The starting design is a three-helix minibinder of 63 residues, set against the nuclear movement protein nudC from Malassezia, possibly just one domain of it.

Target sequence: MTLDADEYSKLSLDEQNEYDTKQRKQEHAEQAALPYRWSQKLDHVEVNVPVPSGTRARQVQVTFKSKALSVKVNETVFVEGALPKPVKVDECTWTIDGDILSVHLEKANQNEWWPHVVTHHPKIDTSKIAPEDSKLSDLDGETRAMVEKMMMENRQKVCSS

Starting design: MSYEERAEEMKRQLKILREAGLRKFNKRIARLDRELDDLDDDEEELEELMEEFEDLLEEIRRY

A model of the two together, with the target as the first chain:
Amino acid sequence: MTLDADEYSKLSLDEQNEYDTKQRKQEHAEQAALPYRWSQKLDHVEVNVPVPSGTRARQVQVTFKSKALSVKVNETVFVEGALPKPVKVDECTWTIDGDILSVHLEKANQNEWWPHVVTHHPKIDTSKIAPEDSKLSDLDGETRAMVEKMMMENRQKVCSS
Amino acid sequence: MSYEERAEEMKRQLKILREAGLRKFNKRIARLDRELDDLDDDEEELEELMEEFEDLLEEIRRY
């Protein structure tokens, strides 16, 4: 049962706390029932879709459009629908690792939270999202050193030749 | 190193790069990851992917 703002404001403090707890539990249950899990930062959305064990990348079809997403495995739709906000299609991609298909959606507007991934799925309360550290750096010293180490190891691998 | 050992090592390195959050290179990293996942003991194709990966690493290093 969902109360409007006027009805909510008339509740006692204890009644408001009980109502808020019930709403949070319902949101959690709705999100847990989705065929995927998802998270977001200000600049992107990550969607993790369980797929049958042994699924190979060639069995996967992911289509990105500015306001639409389609995810299929062996012609079976796993996620499909309208996005609530536009994405930068050229910067969206996906990978598969074991039995999880991971979809990266690059937001066109990187200053707002999404309430859901597709518009026909249940929303989350975005007013409670805590700001995360979003220090986005294309390359820093640790990353450069890590890359140089990889290159050195790859060139020096006696076993690989 | 055997085919499988080389492929597993490249997969490990690609995962590290994905987790580093290299936004400019994100799609190229993901493409190599998917192509590596699809290989079926093809030594020639693995070597081609490893060469593409070396090129990617060089570009990241110089960026």

The binder's first and third helices flank a largely hydrophobic target helix bearing Met146, Val147, Met150 and Met151. Its second helix crosses the target strand around Thr93 and Trp94, ending in acidic residues beside the target's Arg56 and Arg58. All structures and changes in binding here are computed, and none has been checked by measurement. Each trial mutates the baseline, the best design so far.

Trial 1 is Glu47Tyr, and the model suggests that it leaves affinity where it was. Neither side chain makes lasting contact with the target from this spot on helix 3, so the aromatic ring has little to offer. The starting design remains the baseline.

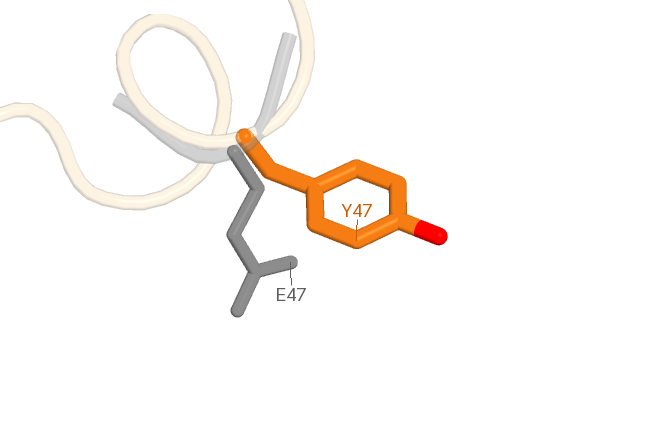
Glu47Tyr, with no target residue near enough to draw; close-ups show the old side chain in gray, the new in orange and target residues in blue. Only one of the repeated predictions is pictured each time, with dashes for its possible hydrogen bonds; the description keeps to bonds found in a majority of the models.

Trial 2 combines Arg12Met, Ala30Leu and Tyr63Gln: a large loss in predicted affinity. The variant cannot be placed reliably on the target, so its contacts are unknown. Binder Arg12 and Tyr63 only graze the target, whereas Ala30 rests against its Thr93. Leucine may be too bulky there, though the trial cannot single it out. All three are discarded.

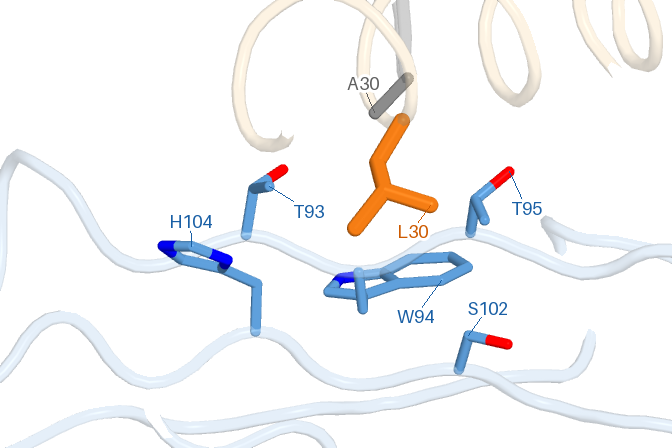
Ala30Leu beside target Thr93, Trp94, Thr95 and His104.

Trial 3 brings Met1Ser, Arg61Leu and Arg62Asn, and the computed verdict is inconsequential. On helix 3, Leu61 keeps arginine's contacts with target Glu148 and Met151 and adds side-chain packing against Arg144 and Val147. Ser1 gives up methionine's hold on target Lys157 and Cys159, while position 62 contributes little either way. Gains and losses may cancel, and none of these is kept.

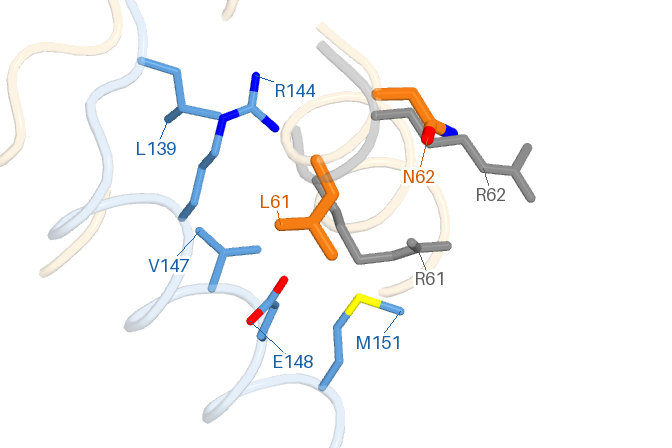
Arg61Leu and Arg62Asn near target Arg144, Val147, Glu148 and Met151.

When Glu58Asp is modeled in trial 4, the complex is essentially unaffected. The shorter acid no longer reaches target Met151. Binder Glu54 also loses its salt bridge and Leu57 some packing, but Leu17 and Ile60 find new hydrophobic contacts that may compensate. Glu58 stays.

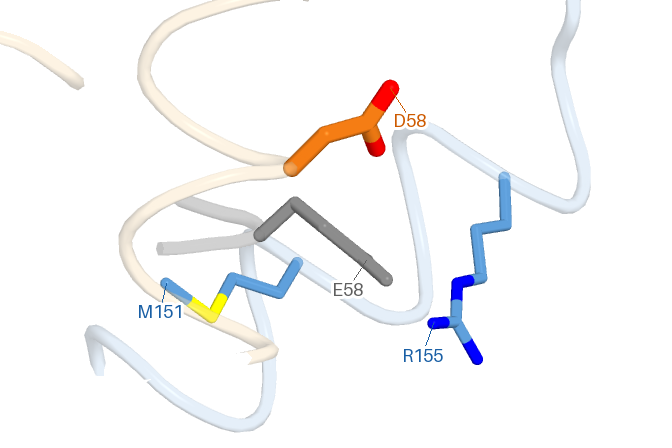
Glu58Asp with target Met151 and Arg155.

In trial 5, the model suggests that Asn26Arg raises affinity. Asparagine, on helix 2, only brushes target Thr93 and His104. Arginine lies against both, hydrogen-bonds to His104 and forms a salt bridge with target Glu106. Its length and positive tip appear well suited to spanning the strand surface and meeting that acid. This variant becomes the baseline.

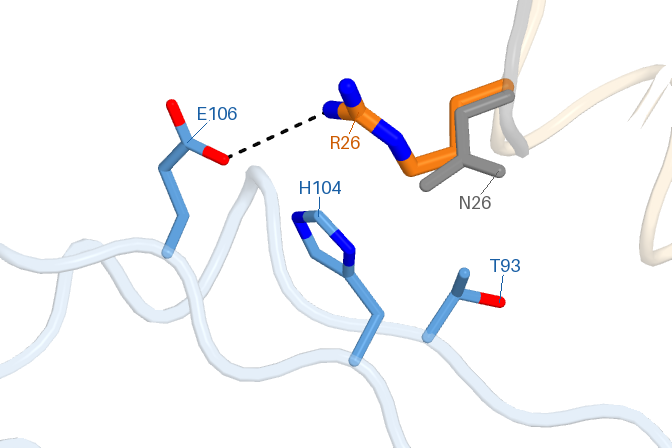
Asn26Arg with target Thr93, His104 and Glu106.

Trial 6, Glu58Arg, shows no real change in predicted affinity. Both side chains lean on target Met151, presumably through their aliphatic stems, and binder Arg61 now sits near the like-charged target Arg155. The position seems tolerant of either charge, and the baseline stands.

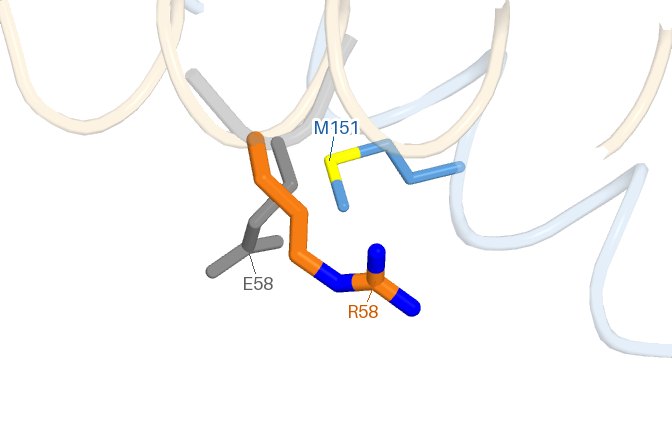
Glu58Arg beside target Met151.

Trial 7 combines Asp37Asn, Glu54Asp and Arg61Leu, and the computed verdict is beneficial. Asn37 retains the hydrogen bonds to target Arg56 and Ala57 and adds contact with Ile96. Asp54 lets go of target Arg155, which pairs with binder Glu58 instead, while binder Lys15 loses its salt bridge to target Asp97. Leu61 again settles against target Val147 and its neighbors. Added packing may explain the gain, but no mutation is isolated, and Leu61 brought no net gain with its trial 3 partners. All three enter the baseline.

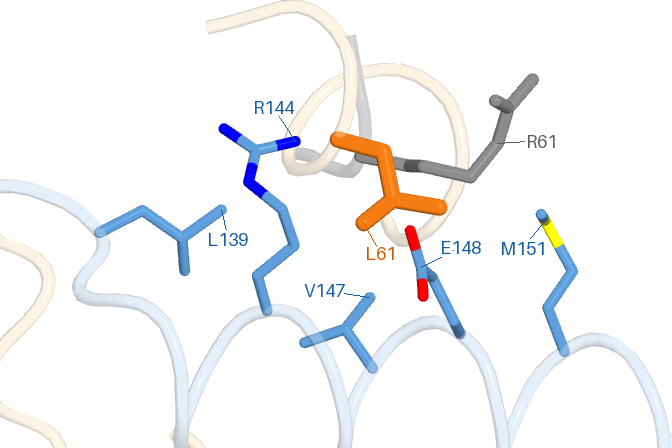
Arg61Leu with target Arg144, Val147, Glu148 and Met151.

Modeling Arg23Lys in trial 8 leaves the complex about as stable as before. Arg23, on helix 2, now only skims target Glu91 and Glu106, and lysine forms a salt bridge with the latter. That may add little because binder Arg26 already engages the same acid. The mutation is not adopted.

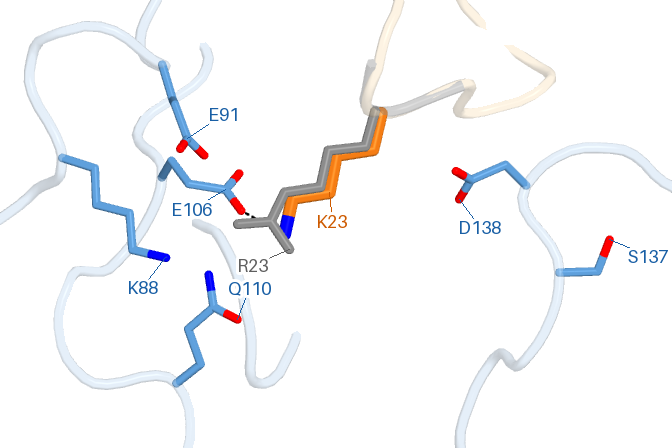
Arg23Lys near target Lys88, Glu91 and Glu106.

For trial 9, the model suggests that Arg6Met, Lys15Arg and Ile16Phe, all on helix 1, leave affinity about level. Position 6 stays clear of the target. Arg15 pairs with target Asp97, and Phe16 extends isoleucine's contacts with Met146 and Met150 to Thr143. However, binder Leu17 and Glu58 lose their methionine contacts, so packing seems to be traded rather than added. The baseline is unchanged.

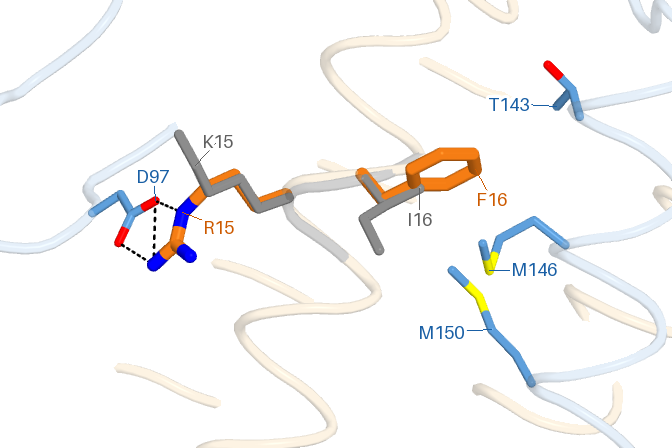
Ile16Phe and Lys15Arg with target Asp97, Thr143, Met146 and Met150.

Trial 10 is Asp33Leu, Arg34Ser and Ile60Leu: a steep drop in predicted affinity. Binder Arg34 lies against target Ala57 and Trp94 and hydrogen-bonds to Thr93 and the Trp94 backbone. Serine loses those bonds and nearly all the packing, making it a likely contributor. Leu60 also keeps only target Val147, losing Leu139, while Leu33 touches Thr95 as aspartate does. The set is dropped.

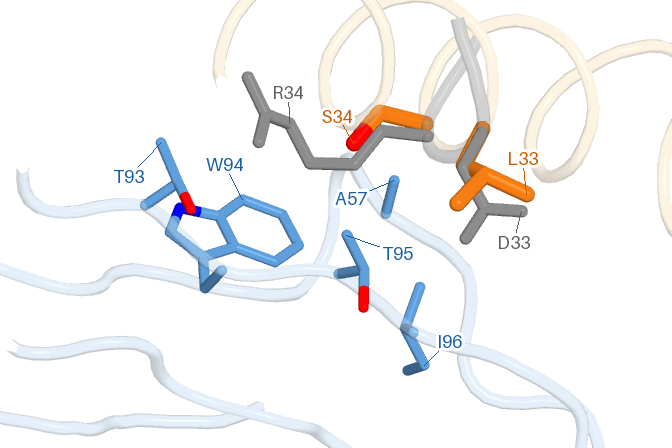
Arg34Ser and Asp33Leu with target Ala57, Thr93, Trp94 and Thr95.

Trial 11 tests Asp38Glu, and the computed verdict is strongly detrimental. At the end of helix 2, aspartate nestles against the target's Arg56, Ala57 and Arg58. Glutamate keeps the salt bridge to Arg58 but loses a backbone hydrogen bond to it and the packing against Ala57. Binder Asp40 loses its own bridge to Arg58. With charge unchanged, one extra methylene apparently upsets a closely fitted network. Asp38 stays.

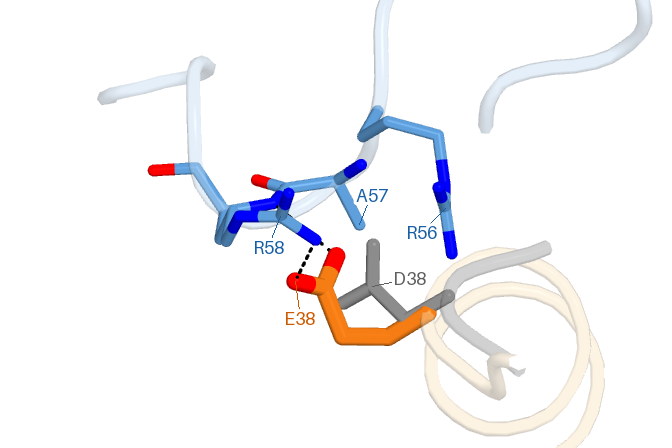
Asp38Glu with target Arg56, Ala57 and Arg58.

When Arg6Met, Lys15Arg and Arg23Lys are modeled together in trial 12, the complex is little affected. Met6 has no partner, Arg15 bridges to target Asp97, and Lys23 bridges to Glu91 and Glu106 while approaching the like-charged Lys88. As in trials 8 and 9, these extra ion pairs bring no evident benefit, perhaps because water competes for them. None is carried forward.

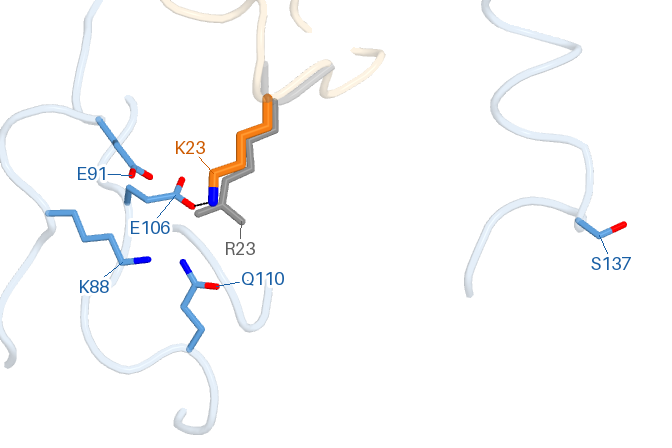
Arg23Lys among target Lys88, Glu91 and Glu106.

In trial 13, the model suggests that Met1Asp, Arg34Glu and Leu61Phe lower affinity sharply. No trustworthy bound arrangement emerges, so only the old contacts offer clues. Glutamate cannot donate arginine's side-chain hydrogen bonds, phenylalanine may crowd leucine's place near target Val147, and aspartate replaces a methionine resting on target Lys157. The baseline is retained.

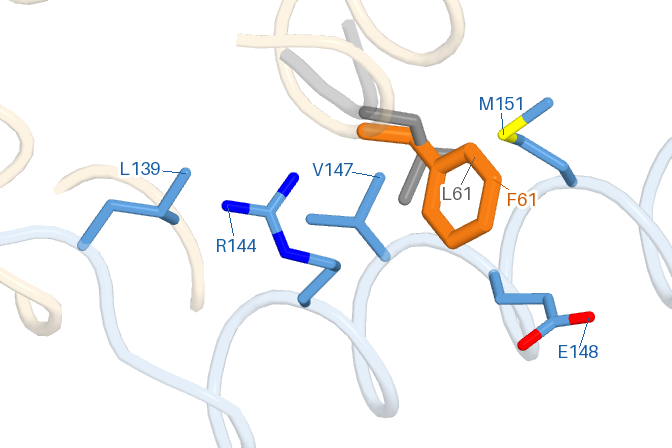
Leu61Phe near target Arg144, Val147, Glu148 and Met151.

Trial 14 is Ala30Lys, Ile60Leu and Leu61Ile: a large loss in predicted affinity. Lys30 spreads from target Thr93 onto Trp94 and Thr95, Ile61 keeps leucine's partners, and Leu60 again loses target Leu139. The contacts do not readily explain so big a drop, although bulk at position 30 echoes trial 2 and Leu60 echoes trial 10. All are set aside.

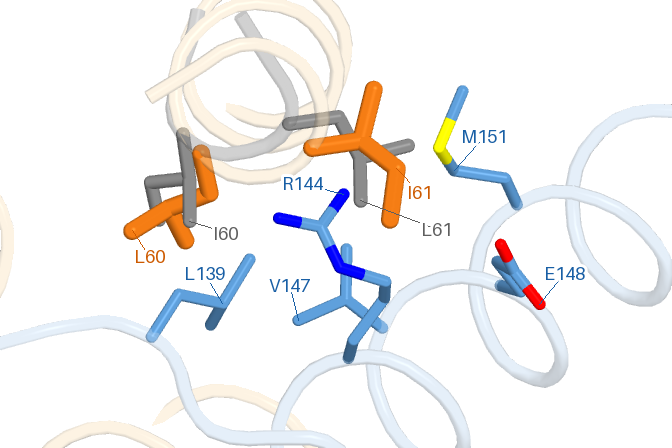
Leu61Ile and Ile60Leu with target Leu139, Arg144, Val147 and Met151.

Trial 15 combines Gln13Glu, Lys15Leu and Arg34Leu, and the computed verdict is heavily detrimental. Glu13 loses the hydrogen bond to target Asn154 and puts a negative charge near Glu153. Leu34 still touches target Ala57 and Trp94, and now Thr95, but its side chain cannot hydrogen-bond. Position 15 remains marginal, and binder Glu58 loses its bridge to target Arg155. Several lost polar contacts may share the blame, and the baseline holds.

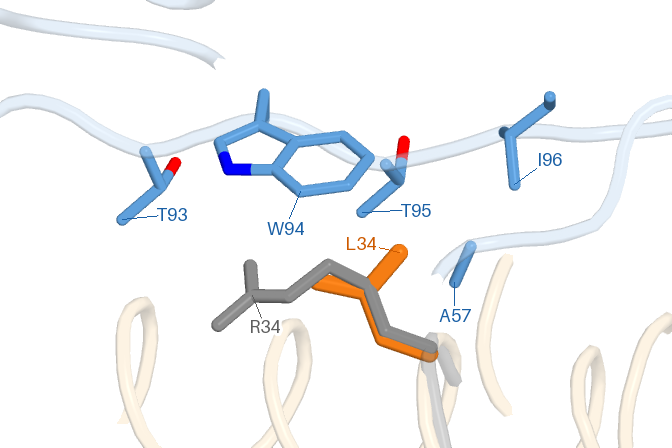
Arg34Leu with target Ala57, Thr93, Trp94 and Thr95.

When Arg34Met, Asn37Ala and Tyr63Phe are modeled in trial 16, the complex is greatly destabilized. Met34 preserves the packing against target Ala57 and Trp94 but not the hydrogen bonds. Ala37 keeps its backbone bond to target Arg56 but loses Ala57 and Ile96, and Phe63 stays peripheral. Weaker anchoring of helix 2 is the probable cause, and none is kept.

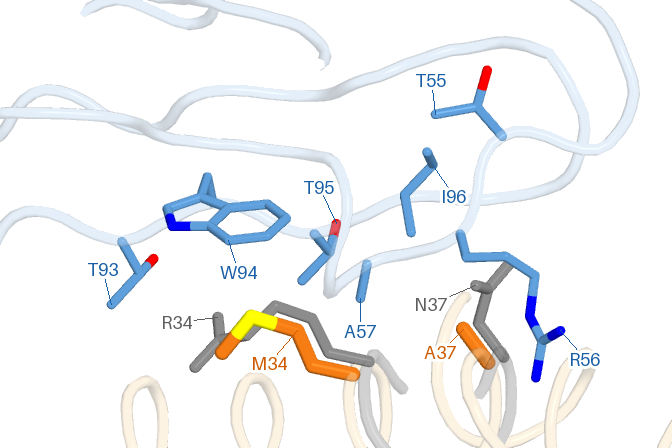
Arg34Met and Asn37Ala with target Arg56, Ala57, Thr93, Trp94 and Ile96.

The best design overall is the trial 7 variant, carrying Asn26Arg, Asp37Asn, Glu54Asp and Arg61Leu. Its interface is modeled with confidence, and it is predicted to bind far better than the start.

Final design: MSYEERAEEMKRQLKILREAGLRKFRKRIARLDRELNDLDDDEEELEELMEEFDDLLEEILRY

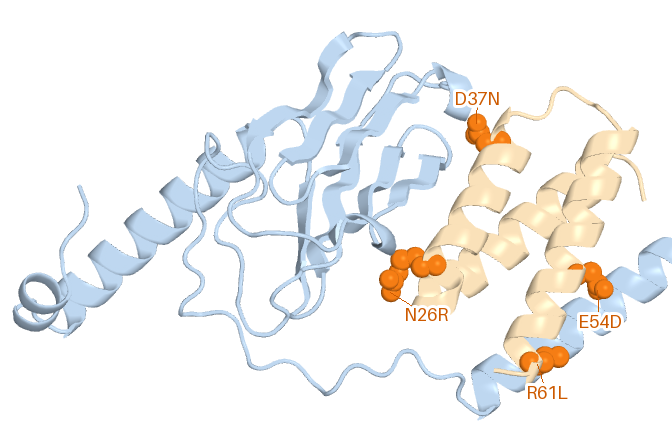
The final complex, with the target in pale blue, the binder in pale orange and side chains that differ from the start as orange spheres.

Against this target, the predictions favor precise polar contacts along binder helix 2: Arg26 reaching target His104 and Glu106, a short acid at 38 against the target's Arg56 to Arg58 segment, and Asn37 alongside. They also favor Arg34 bonded to the target strand, since every variant replacing it fares much worse, though always with other mutations present. The target's methionine-rich helix is met by hydrophobic binder residues Ile16, Leu17, Leu57, Ile60 and Leu61, with Gln13 bonding to target Asn154 at the edge. The predictions argue against lengthening Asp38 and, less conclusively, against enlarging Ala30 or swapping Ile60 for leucine. Extra salt bridges from positions 15 and 23, and the substitutions tried at 47 and 58, offer no predicted gain.